# Nanobody variants against a molybdopterin synthase subunit

The target is the molybdopterin synthase sulfur carrier subunit from Pezizomycotina.

Target sequence: MSTFQIHYFASASTYTGRNTESLPAPLPLSSLFDTLEAKYPGIKEKVLSSCSISLGDEYVDLVSDGEKSGNEGLLIQGGDEVAIIPPVSSG

Starting nanobody, numbered sequentially along the chain: EVQLVESGGGVVQPGGSLRLSCAASGFAISSQAMYWYRQAAGIERELIAAIDRNGGLLYVDSVKGRFTISRDNSENTMYLQMNSLRAEDTGLYYCARTVRRPTPRPWGVRYYPSWGQGTLVTVSS

All structures and outcomes are computed rather than measured, with each effect drawn from a comparison of predicted interfaces.

Step 1. L57T changes a binder CDR2 leucine that only grazes target P26. The variant scores about level with the parent, here the starting design, and is not kept. T57 stays just as marginal, while binder R110 gains a salt bridge to target D65 and stops resting on N71. Position 57 probably contributes little with either side chain.

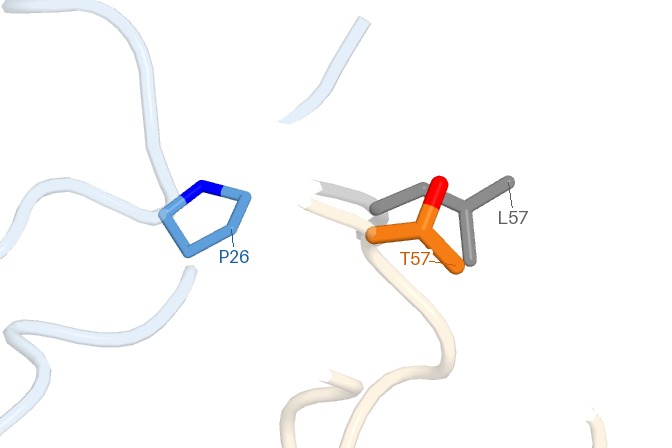
L57T beside target P26, with the old side chain in gray, the new one in orange and target residues in blue. The close-ups each come from a single predicted structure, whose polar contacts are dashed; the text counts only contacts that most of the models share.

Step 2. A50M lengthens a CDR2 alanine that lies just within reach of target L75. It scores far below the parent and is dropped. The variant has no reliable predicted placement on the target, so its contacts are unknown. A light contact need not mean spare room, and methionine may be too long for this space.

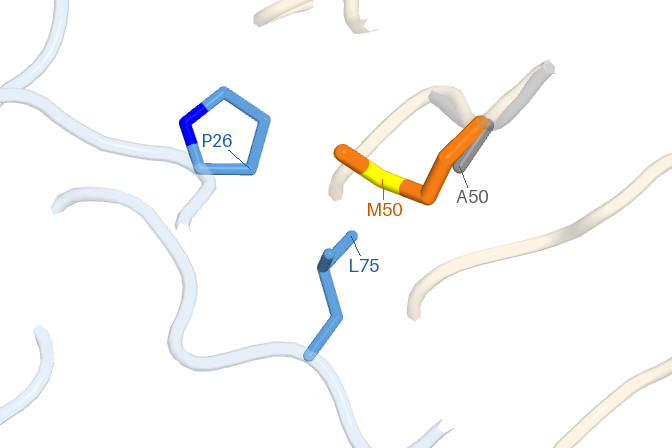
A50M laid onto the parent's pose, with target P26 and L75.

Step 3. A50Y puts an aromatic ring at the same position, at the edge of target L75. This variant also falls far below the parent, and A50 stays. Again the complex cannot be modelled with confidence. Since flexible methionine and rigid tyrosine fare alike, bulk is the likely problem.

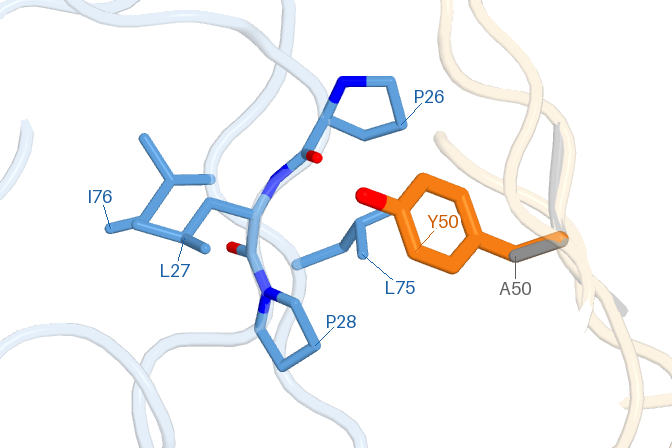
A50Y laid onto the parent's pose, with target P26, P28, L75 and I76.

Step 4. T103G removes a CDR3 side chain that lies against target D61 and hydrogen bonds to it. The variant scores above the parent and replaces it. G103 hardly reaches D61, and binder R110 loses its salt bridge to that residue. However, binder P104 and R105 now settle against D61, with R105 adding a backbone hydrogen bond. Glycine's flexibility plausibly lets the loop bring these neighbors closer.

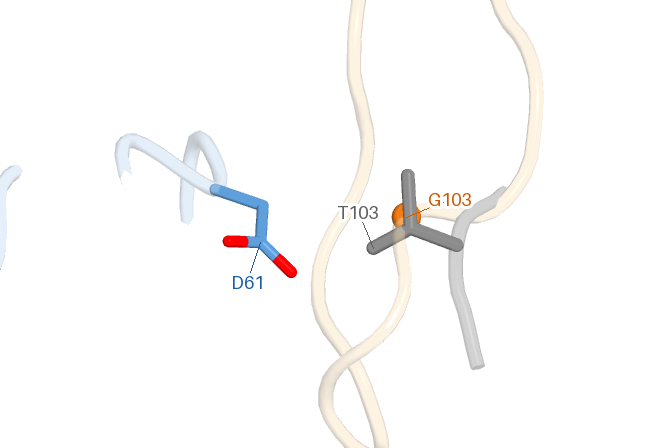
T103G beside target D61.

Step 5. P104L+P113K replaces two CDR3 prolines, the first resting on target D61 and the second brushing target E72. The pair scores below the parent and is dropped. K113 hydrogen bonds to the E72 backbone, but L104 keeps little contact with D61. Binder R105 trades its hold on D61 for a bond to target S52, and binder Y35 loses its bond to target G73. A loosened loop may explain the decline, though neither edit is tested alone.

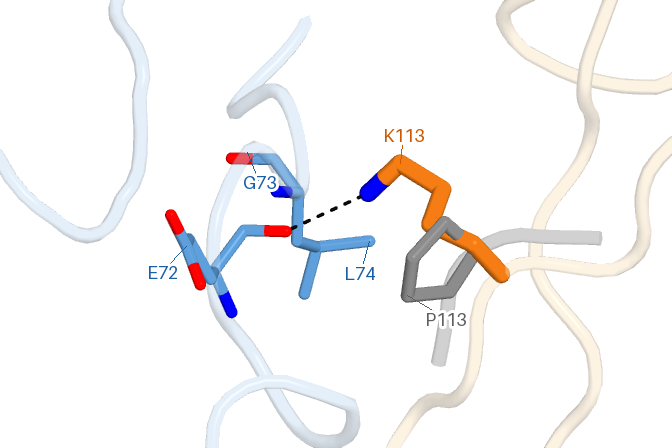
P113K with target E72, G73 and L74.

Step 6. P104D substitutes an acid for the proline that rests on target D61. The result is below the parent, so the proline stays. D104 makes a backbone hydrogen bond to D61, but binder R110 loses its bond to the D61 backbone, its salt bridge to target D65 and its packing against N71. Proline's rigid ring may help shape the loop, and a negative charge is probably a poor match for this acidic stretch.

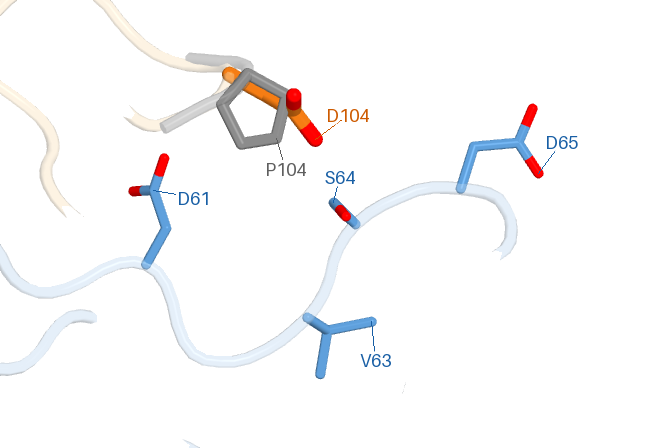
P104D with target D61, V63, S64 and D65.

Step 7. R110S shortens a CDR3 arginine that hydrogen bonds to the backbone of target D61 and V63, lies against D61 and N71, and forms a salt bridge with D65. It scores below the parent and is not kept. S110 only skims D61 and N71, and binder R105 also lets go of D61. Serine seems to lack the reach and positive charge that suit this acidic target loop.

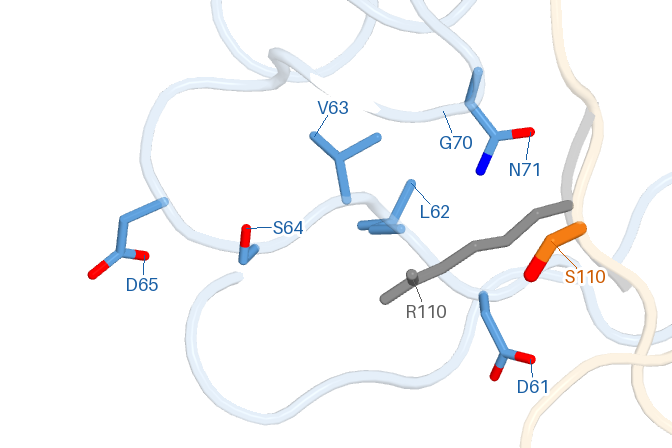
R110S with target D61, V63, D65 and N71.

Step 8. L57T+P104D combines edits to the leucine grazing target P26 and the proline on target D61. Together they score below the parent, and neither is carried forward. T57 remains peripheral, while D104 bonds to D61 through its backbone but brings like charges close. Binder R110 loses its bonds to the target backbone and its salt bridge to D65. Steps 1 and 6 point to P104D as the likely cause.

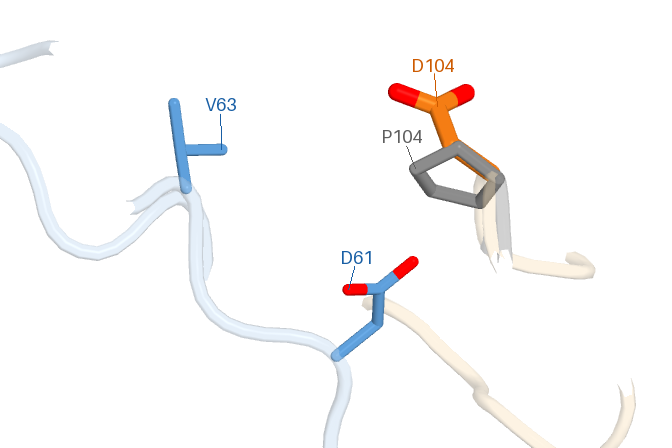
P104D with target D61 and V63.

Step 9. Y35I replaces a CDR1 tyrosine that lies against target G73 and L75 and hydrogen bonds to their backbone. The variant scores on a par with the parent, which stays in place. I35 retains only the packing against G73. Binder A50 and V109 gain contact with target L75 and V60 respectively, while binder R105 and R110 lose hydrogen bonds. These shifts may cancel out, and the tyrosine ring appears dispensable.

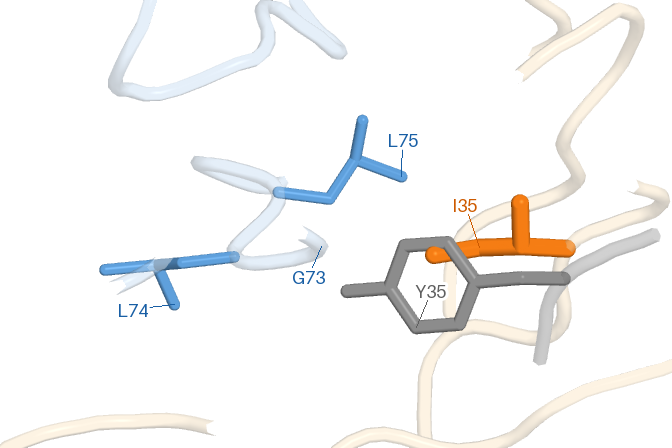
Y35I with target G73, L74 and L75.

Step 10. R53N+Y111Q alters two binder loops. In CDR2, R53 packs and hydrogen bonds with target Q77 and forms a salt bridge with D80. In CDR3, Y111 hydrogen bonds to target E58 and N71 and leans on L74. The pair scores far below the parent and is dropped. No dependable complex is predicted. Losing the charge pair, the aromatic packing or both could be responsible, and the edits cannot be separated.

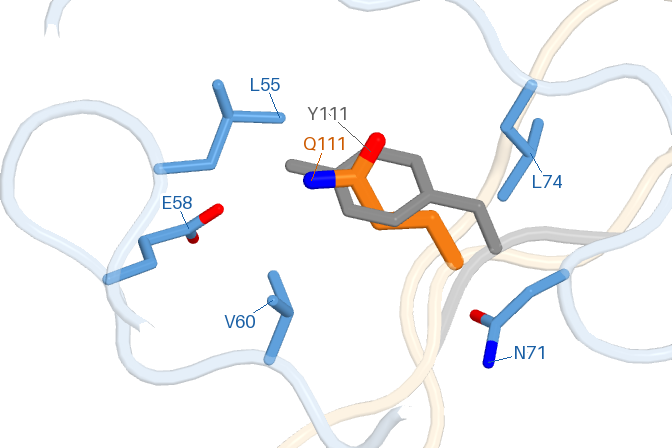
Y111Q with target E58, V60, N71 and L74.

Step 11. P104R+V109N changes the proline on target D61 and a CDR3 valine that rests on target E58 and pairs backbone to backbone with Y59 and D61. This variant comes in below the parent and is set aside. N109 keeps the backbone pairing and hydrogen bonds to E58, while R104 only brushes D61 and D65. Binder R105 and R110 lose hydrogen bonds around D61. The decline fits a structural role for P104, although V109N may share the cost.

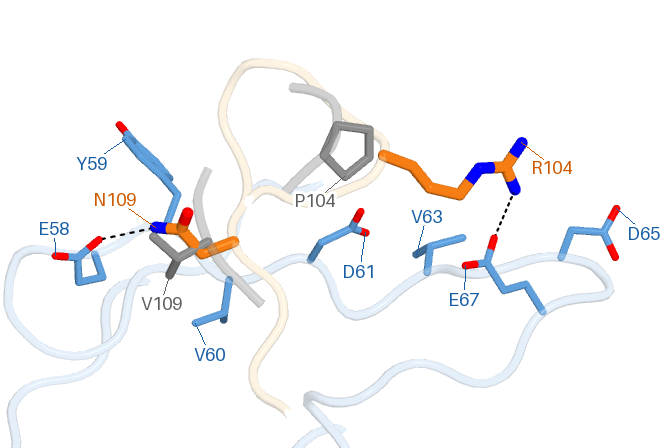
P104R+V109N with target E58, Y59, D61 and D65.

Step 12. G103H restores a side chain at the CDR3 glycine, which scarcely meets target D61. It scores below the parent, and G103 stays. H103 hydrogen bonds to D61 and binder R110 regains its salt bridge there, but binder P104 and R105 lose their D61 contacts. This largely reverses step 4. Both threonine and histidine appear to make a direct bond at the expense of a better fit for their neighbors.

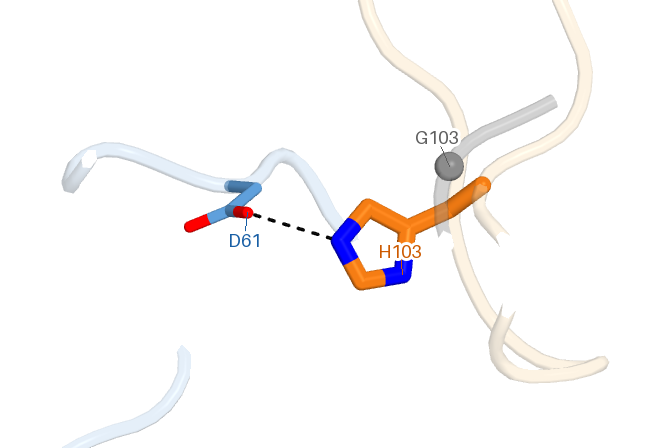
G103H beside target D61.

Step 13. L58V trims a CDR2 leucine that sits against target P26 and P28. The variant scores about even with the parent and is not adopted. V58 touches the same prolines, and binder framework residue E44 gains packing and a salt bridge with target K68, to no evident net benefit. A smaller hydrophobic side chain seems adequate on this patch.

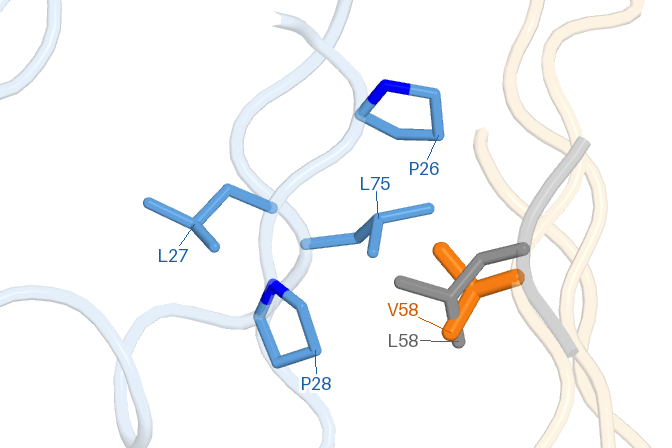
L58V with target P26, L27, P28 and L75.

Step 14. A33L+G108K enlarges a CDR1 alanine nestled against target L75 and Q77 and a CDR3 glycine in faint contact with target Y59 and D61. The pair lands far below the parent and is discarded. Its position on the target is too uncertain to assign contacts. Leucine may crowd a snug site, or lysine may distort the loop beside the backbone pairing of binder V109, but neither effect is isolated.

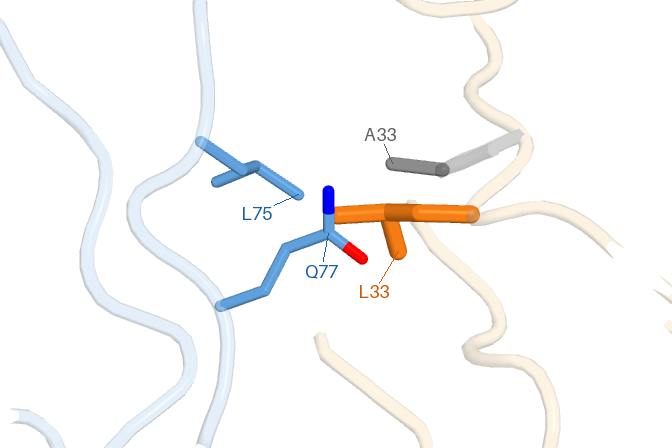
A33L with target L75 and Q77.

Step 15. R100S removes a CDR3 arginine that lies against target E58 and forms a salt bridge with it. The variant scores far below the parent, so R100 stays. The prediction yields no trustworthy arrangement of the two chains. Such a large effect from one edit suggests that the charge pair is an anchor, which a short, neutral serine cannot supply.

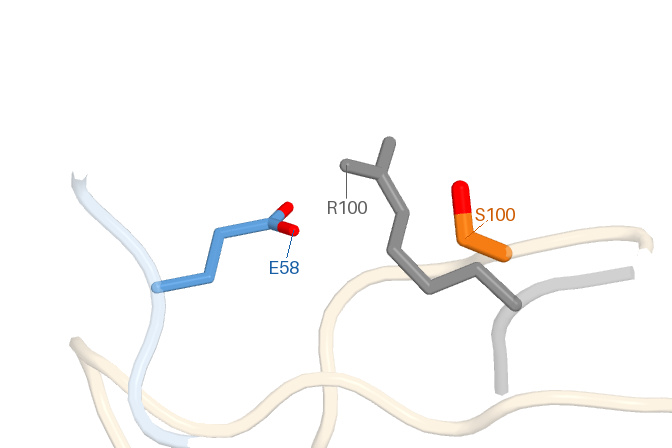
R100S laid onto the parent's pose, with target E58.

Step 16. L58W+R105S changes the CDR2 leucine on target P26 and P28, along with a CDR3 arginine that rests on target D61 and V63 and bonds to D61 through its backbone. The pair scores above the parent, and both edits are carried forward. W58 sits against P28, while S105 keeps the backbone bond and adds a side-chain hydrogen bond to D61. Binder Y37, L47 and A50 gain contacts with target E72, P28 and L75 respectively, though binder A33 leaves Q77. An aromatic face suits proline and a hydroxyl suits aspartate, so either edit or both could account for the gain.

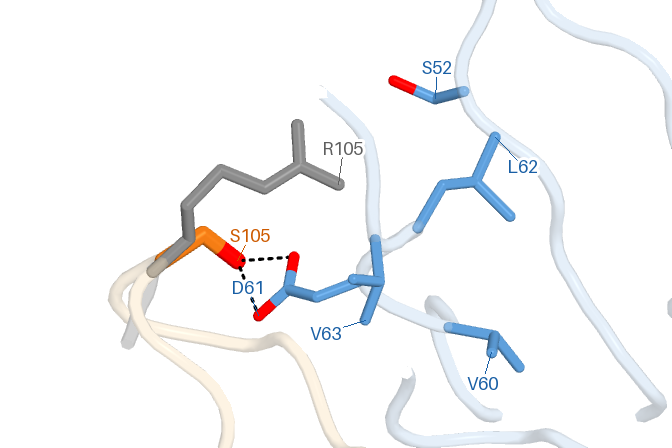
R105S with target S52, V60, D61 and V63.

Step 17. Y35N puts a small amide in place of the CDR1 tyrosine that covers target G73 and L75 and bonds to their backbone. It scores above the parent and is kept. N35 holds on to the G73 hydrogen bond alone, while binder A33 returns to target Q77 and binder Y37 closes against E72. A smaller residue may let its neighbors settle. Asparagine also preserves a bond that isoleucine could not make in step 9, although that edit had a different parent.

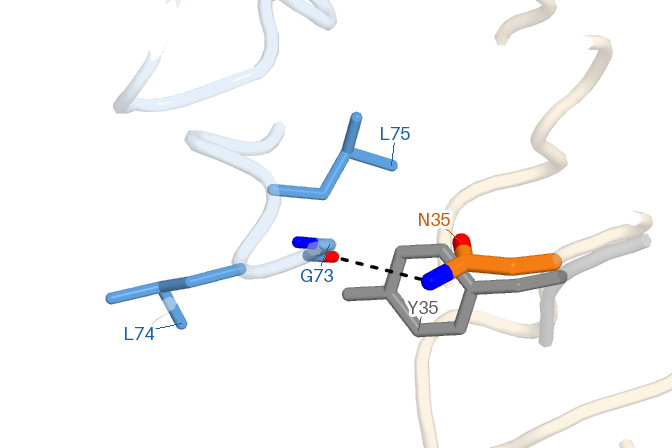
Y35N with target G73, L74 and L75.

The best design in the series carries Y35N+L58W+T103G+R105S. It scores far above the starting design, and its interface is predicted with confidence.

Final sequence: EVQLVESGGGVVQPGGSLRLSCAASGFAISSQAMNWYRQAAGIERELIAAIDRNGGLWYVDSVKGRFTISRDNSENTMYLQMNSLRAEDTGLYYCARTVRRPGPSPWGVRYYPSWGQGTLVTVSS

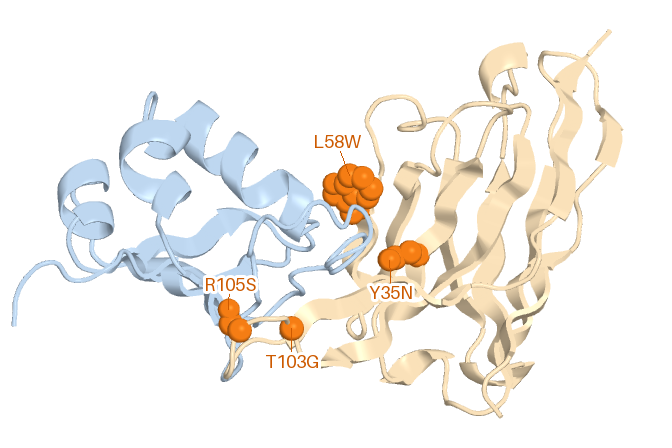
The whole final complex, with the target in pale blue, the binder in pale orange and the side chains of Y35N+L58W+T103G+R105S as orange spheres.

The predictions favor a binder whose CDR3 meets the target's acidic loop with long, positive side chains and backbone hydrogen bonds. Binder R100 pairs with target E58, and binder R110 reaches target D65 and the nearby backbone. Serine is costly at either position, especially 100. Binder V109 pairs with the target backbone at Y59 and D61, while binder Y111 and Y112 bring aromatic rings to the stretch from E67 to L74. Around target D61, the favored binder residues are glycine at 103 and proline at 104, with serine at 105 supported only in combination with W58.

On the other side of the interface, the predictions favor small residues near target G73 and L75: alanine at binder 50, a hydrogen-bonding asparagine at 35 and probably alanine at 33. Binder D52, R53 and N54 supply polar contacts across target Q77, G78 and D80, though their separate contributions are untested. Target P28 accepts hydrophobic side chains of several sizes at binder 58.

For predicted binding, the changes to avoid are bulk at binder 50, loss of the arginines at 100 and 110, threonine or histidine at 103, and replacement of P104, most clearly by an acid. R53N+Y111Q and A33L+G108K are strongly disfavored as pairs. Near target D61, a new hydrogen bond is not expected to help if it costs the neighboring residues their contacts.